Designing a minibinder against single-stranded DNA-binding protein from Helicobacter bizzozeronii

Target sequence: MFNKITLVGHLTRDVELRHTPGGASIGKTGIATNHVYKRQDGSKAEETCFVDVDLFGRTAEVANQYLNKGSKVLIEGRLRLDSWNDQHGNKRSKHVVVAENLVMLDSKKESGGQVGGSQSELP

Starting binder sequence: DPYSKGRPMYLVLFNAELDGRRYDILAPVRRDKNGEFDWEHTRFYILANGRRYLVKDAKHRAHLQRIADRLLRLALQ

Structure prediction before any mutation:
């Protein structure tokens, strides 16, 4: 069986770090990725895809430490369906990308000052 | 050296596999005078315990280079 997804885009929010009762780390964020194309009349169109991203363990901790809303990343992972019942008993579901690898990308134009943080010295 | 004046692109590979174990890897990547990634002078570091540890094993470096090169080319399209 094969399930792989690769996205390049920008984080839609800071990585929220949570811990299970057993102590395992879970990071939660989202990614926005854009697709620009031409319509038949020659005008430009843009589609934006938003998807939630889960990270686990050390990957979640590192992402929480080094990434912020707006950080440009490449995410490689797999697609997972999350299902639950809401407070009214209705079934809910969403697809989430489970990140298996993440690449932090430097911005060439360095806009955004401190949030372009990939310039910081690493230990 | 004008080719070394540019800031490196810091690549962080989370959960990279080396001999069956998973590591977080930092690589400061620069371009050479021809605009290609300068893998000959790229160092890979394991990130652990708030420190970085140089990857010295040639087989590990070659493996990490293959991953990094592929991911960077995808990311910069």
């Amino acid at each position: 069986m094969f399930n792989k997804i690769t996205l390049v885009g920008h984080l839609t929010r800071d990585v929220e770090l949570r811990h299970t009762p057993g102590g395992a780390s879970i990071g939660k964020t989202g990614i926005a990725t854009n697709h620009v194309y031409k319509r038949q009349d020659g005008s430009k169109a843009e589609e934006t895809c938003f998807v939630d991203v889960d990270l686990f363990g050390r990957t979640a901790e590192v992402a929480n430490q080094y990434l912020n809303k707006g950080s440009k990343v490449l995410i490689e992972g797999r697609l997972r369906l999350d299902s639950w019942n809401d407070q009214h008993g209705n079934k809910r579901s969403k697809h989430v990308v489970v990140a298996e690898n993440l690449v932090m990308l430097d911005s060439k134009k360095e806009s955004g000052g401190q949030v372009g943080g990939s310039q910081s010295e690493l230990p | 050296d004008p080719y070394s004046k540019g800031r490196p692109m810091y690549l962080v590979l989370f959960n990279a596999e080396l001999d069956g174990r998973r590591y977080d890897i930092l690589a400061p990547v620069r371009r050479d005078k021809n605009g290609e990634f300068d893998w000959e002078h790229t160092r890979f570091y394991i990130l652990a315990n708030g420190r970085r540890y140089l990857v010295k094993d040639a087989k590990h470096r070659a493996h990490l280079q293959r991953i990094a090169d592929r991911l960077l080319r995808l990311a910069l399209q």

Every structure and every change in binding described here is a computational prediction, unconfirmed by measurement.

1. Ala75, in the binder's helix, rests against target Leu74 and Leu105. Does A75L reduce predicted affinity? No, it leaves it about the same, so the starting design remains the parent. The pose shifts, and the leucine also reaches target Lys72, Val73 and Val103. The binder seems to accommodate the bulk by moving, with no net benefit.

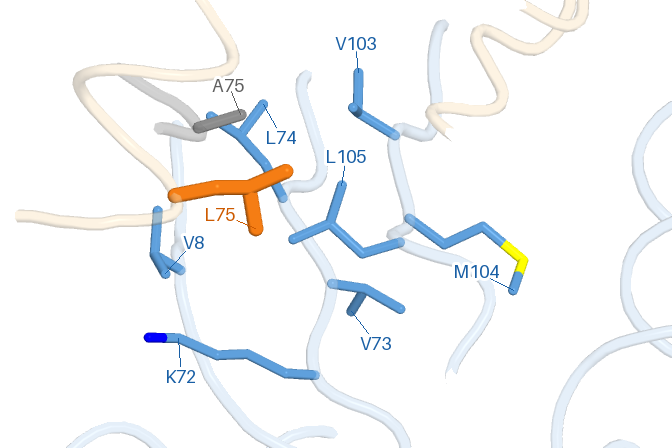
A75L beside target Lys72, Leu74, Val103 and Leu105, with the old side chain gray, the new one orange and target residues blue. Here and below, any dashes link polar atoms that lie close in one sampled model; only those that persist from model to model count as bonds in the text.

2. Phe14, in the binder's first strand, lies against target Thr59 and Leu102. What does F14Y do to binding strength? Predicted strength increases, and this mutant becomes the parent. In a shifted pose, Tyr14 meets target Phe56 and forms a backbone hydrogen bond with Glu100, while binder Val12 takes over Thr59 and Leu102. The more polar ring may favor this new strand alignment.

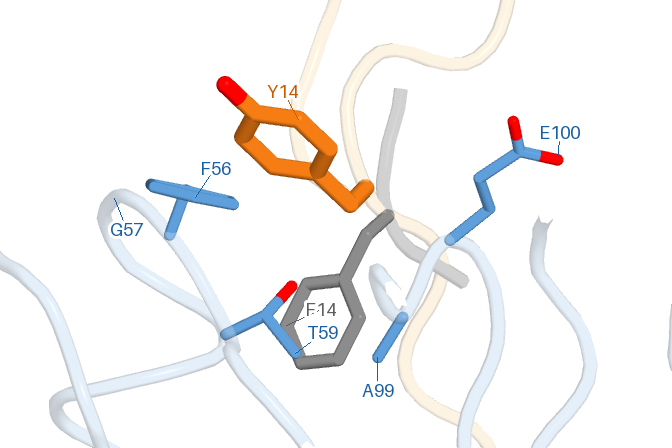
F14Y near target Phe56, Thr59 and Glu100, with the old binder laid onto the new pose.

3. Asp24, in the binder's second strand, touches target Arg58 and hydrogen-bonds to its backbone. Does D24L make a better binder? No, a far worse one by prediction, with no reliable pose. Leucine's side chain cannot form that bond or complement the arginine's charge, which may explain the loss.

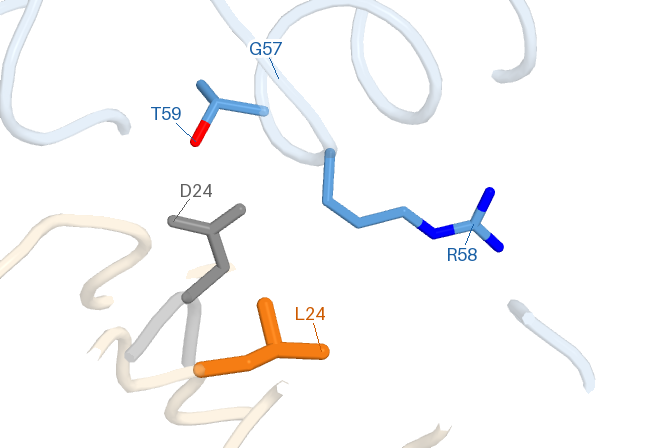
D24L near target Arg58 and Thr59, with the mutant laid onto the parent's pose.

4. Pro8, in a binder loop, only grazes target Gln119. How does P8L compare with the parent? It is predicted to underperform badly, and no convincing complex emerges. So faint a contact does not explain this, but proline's rigidity may help shape the loop leading into the first strand.

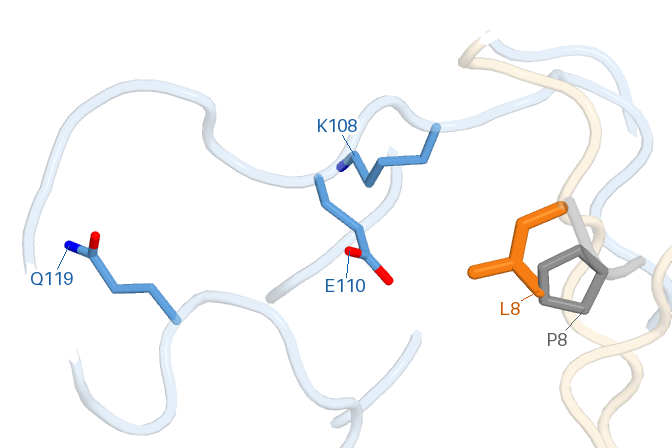
P8L near target Lys108, Glu110 and Gln119.

5. Val12, in the binder's first strand, sits against target Thr59 and Leu102 and pairs with the Leu102 backbone. Should V12W be kept or cut? Cut, as predicted binding worsens. Tryptophan retains the backbone bond but leans on target Val62 and Met104, while binder Tyr10 loses its packing on Met104 and Asp24 its bond to Arg58. The large ring probably crowds its neighbors.

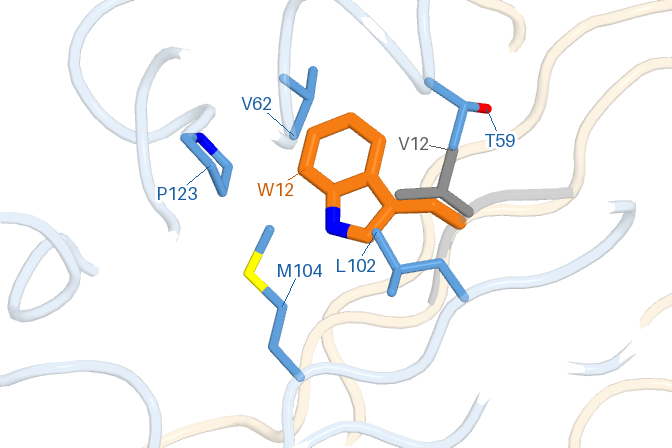
V12W among target Thr59, Val62, Leu102 and Met104.

6. Binder Ala75 still touches target Leu74 and Leu105. Does A75N reduce predicted affinity? Yes, sharply, leaving no dependable pose. A polar amide is probably a poor match for two leucines, which offer its side chain no hydrogen-bond partner.

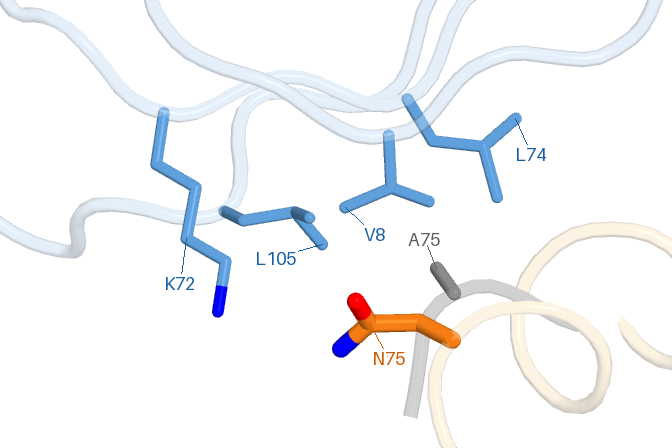
A75N beside target Val8, Leu74 and Leu105.

7. Met9, in the loop before the binder's first strand, brushes target Met104. What is the impact of M9R? Computed binding strength increases, and the mutant is the new parent. The pose shifts, Arg9 lies against target Asp106, and binder Asp24 gains contact with Thr59. A positive charge plausibly suits this acidic neighbor, although no salt bridge appears here.

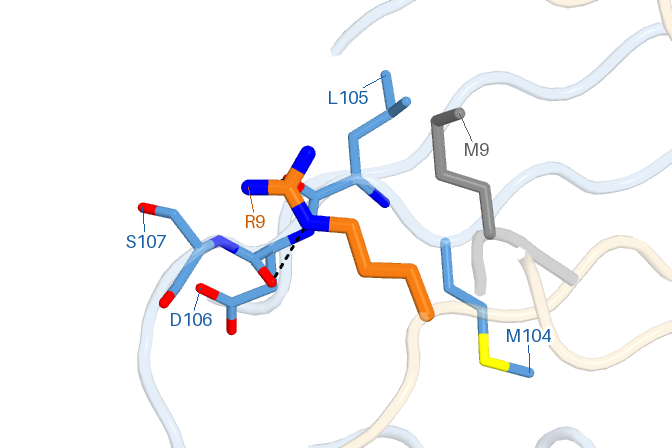
M9R alongside target Met104 through Ser107.

8. Asn49, in a binder loop, makes only glancing contact with target Arg58. Does N49D give a better binder? No, the prediction is far worse, and the binder finds no clear placement. An acid near an arginine might seem favorable, and the contacts do not account for the result.

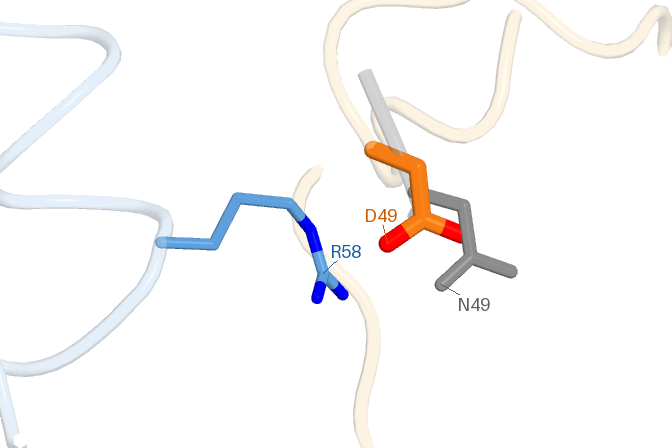
N49D near target Arg58.

9. Arg52, in the binder's fourth strand, has no consistent contact with the target. How does R52Q fare against the parent? It is expected to fall far short, with no trustworthy pose. No lost contact explains this, though the arginine may support the binder's fold or charge balance.

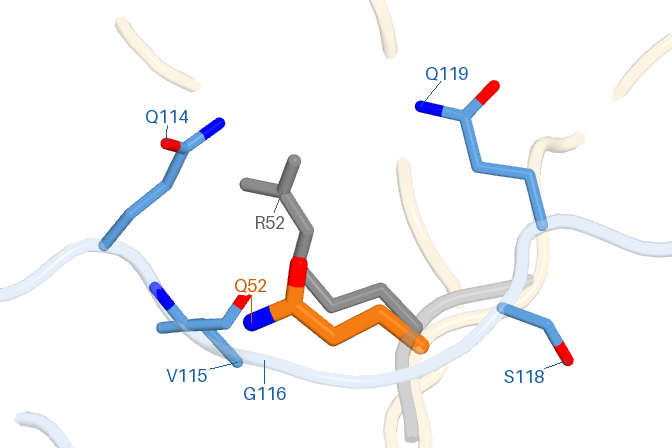
R52Q near target Gln114, Ser118 and Gln119, with the mutant laid onto the parent's pose.

10. Leu11, in the binder's first strand, just skims target Leu102 and Val103. Is L11P one to keep or cut? Keep, as predicted binding improves greatly, making this the parent. The pose shifts, and Pro11 nestles against target Met104 and Leu122, taking over the backbone bond to Met104 from binder Tyr10. Binder Tyr10, Val12 and Leu13 now meet target Leu105, Val103 and Val62, respectively. Proline often disrupts strands, but its carbonyl can still accept a hydrogen bond, and here its ring may fix a better alignment.

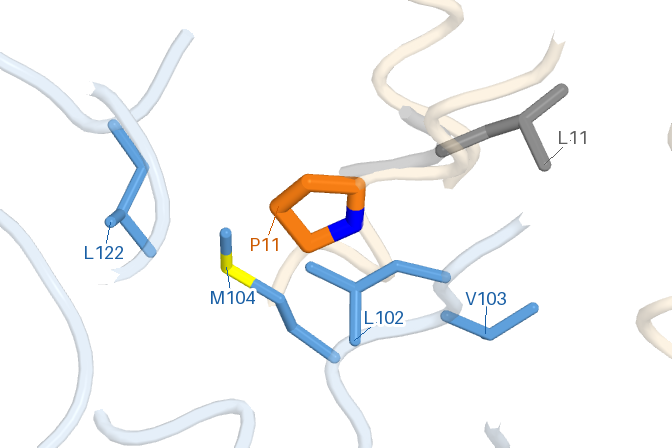
L11P beside target Leu102, Val103, Met104 and Leu122.

11. Leu26, in the binder's second strand, rests on Pro123 at the target chain's end. Does L26F reduce predicted affinity? Yes, it does. Phenylalanine adds contact with target Leu122, and binder Leu47 also reaches Pro123, so the contacts do not explain the decline. The rigid ring may simply fit less comfortably.

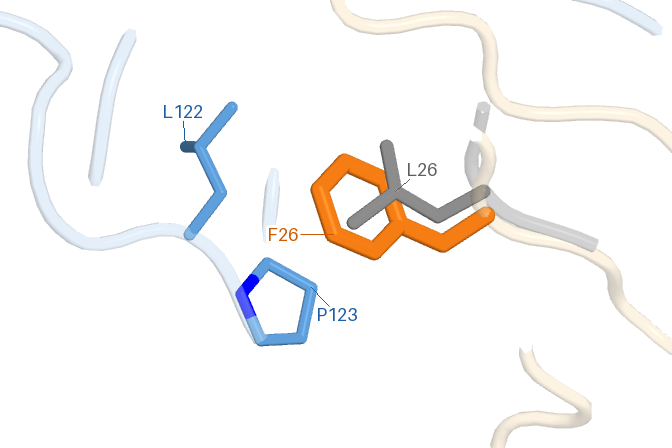
L26F against target Leu122 and Pro123.

12. In the current parent, binder Asn49 still only brushes target Arg58. What effect does N49D have now? Predicted binding strength is essentially unaffected, and the parent stays. Asp49 makes no lasting contact with the target. The two parents differ only by L11P, so the realigned interface may tolerate a replacement that the earlier one could not.

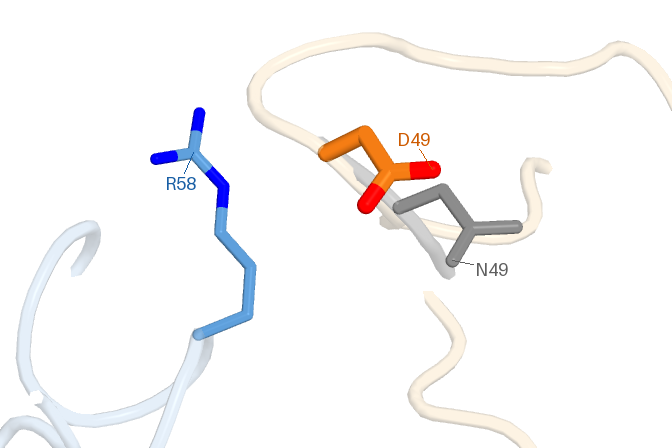
N49D in the Pro11 parent, near target Arg58.

13. Binder Ala75 continues to face target Leu74 and Leu105. Does A75L make this parent a better binder? No, it is predicted to be far worse. Leucine touches the same pair, but binder Leu76 loses target Leu105, and binder Leu26 and Arg52 both lose Pro123. Bulk that the starting design absorbed by shifting seems to strain this arrangement.

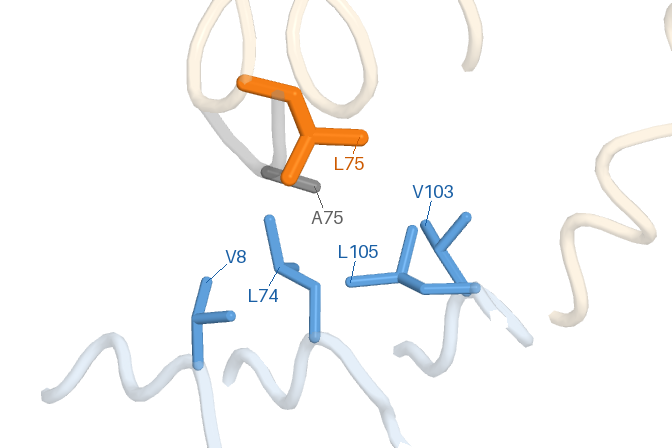
A75L in the Pro11 parent, beside target Leu74, Val103 and Leu105.

14. Arg70, in the binder's helix, forms a salt bridge with target Glu76. How does R70E measure up to the parent? It is computed to underperform by a wide margin. Glu70 finds no steady partner, binder Leu71 leaves Glu76, and Arg52 loses its bond to target Pro123. Exchanging attraction for repulsion probably loosens the helix's hold.

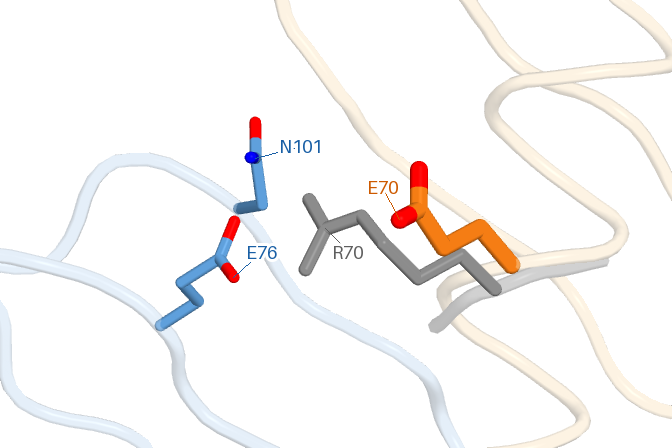
R70E near target Glu76 and Asn101.

15. Leu71, in the same binder helix, presses against target Glu76 and Asn101. Should L71A stay or go? It goes, since predicted binding worsens sharply. The pose shifts, alanine scarcely reaches target Leu74 and Val103, and binder Leu26 and Arg52 lose Pro123. A methyl group is probably too small to seat the helix on the target's sheet.

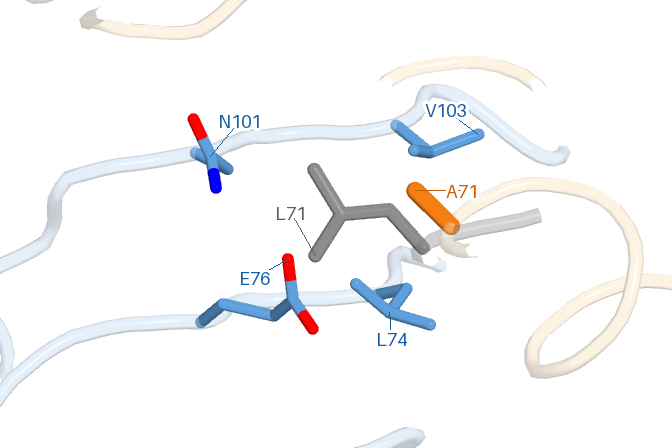
L71A near target Leu74, Glu76, Asn101 and Val103.

16. Binder Tyr14 now lies against target Asn101. Does Y14K reduce predicted affinity? Yes, severely, and no credible pose remains. Both phenylalanine and tyrosine support a complex at this position, suggesting that a flexible, charged chain cannot stand in for the aromatic ring.

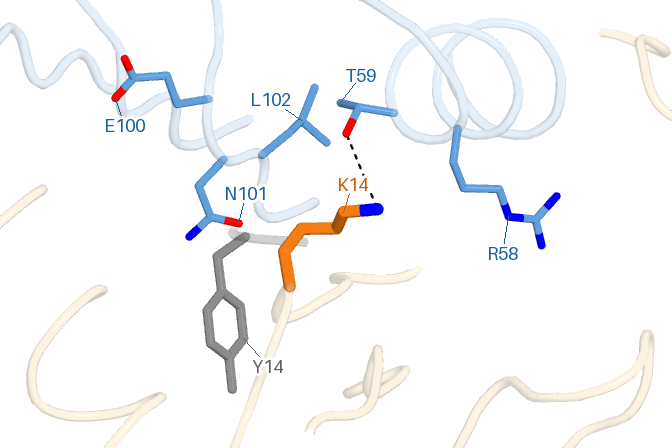
Y14K near target Glu100, Asn101 and Leu102.

The best design overall is the mutant from step 10, which carries F14Y, M9R and L11P. It is predicted to bind far better than the starting design, with a confidently modelled interface.

Final binder sequence: DPYSKGRPRYPVLYNAELDGRRYDILAPVRRDKNGEFDWEHTRFYILANGRRYLVKDAKHRAHLQRIADRLLRLALQ

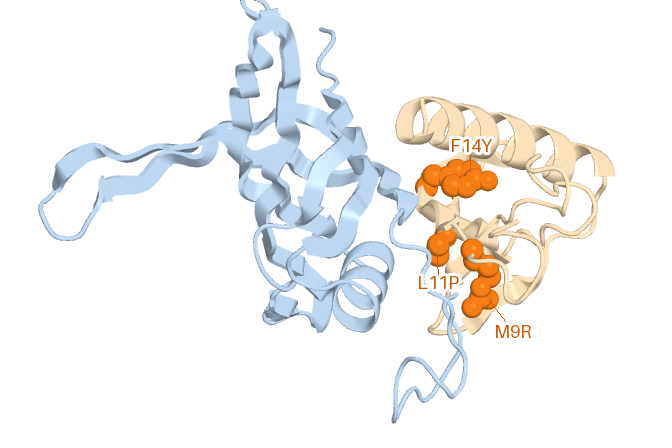
The final complex, with the target pale blue, the binder pale orange and side chains that differ from the start as orange spheres.

What does this target want from a binder? The predictions favor a strand that pairs with target Asn101 through Met104, using backbone bonds from binder Pro11, Leu13 and Asn15. Along it they favor proline at 11, a compact valine at 12 and tyrosine at 14. Just before it come Pro8 and Arg9, the latter forming a salt bridge with target Glu121 in the final model.

They also favor a binder helix with a positive charge at 70 for target Glu76, leucine at 71, and a small alanine at 75 against target Leu74 and Leu105. Binder Leu26 and Arg52 hold target Pro123, and Asp24 is worth retaining, although it was tested only in an earlier pose.

The modelled outcomes argue against large rings at binder positions 12 and 26, leucine at 8 or 24, lysine at 14, glutamine at 52, an acid at 70, shrinking Leu71, and bulk or polarity at 75. Extra contacts alone do not ensure better predicted binding, and a replacement tolerated in one pose can be costly in another.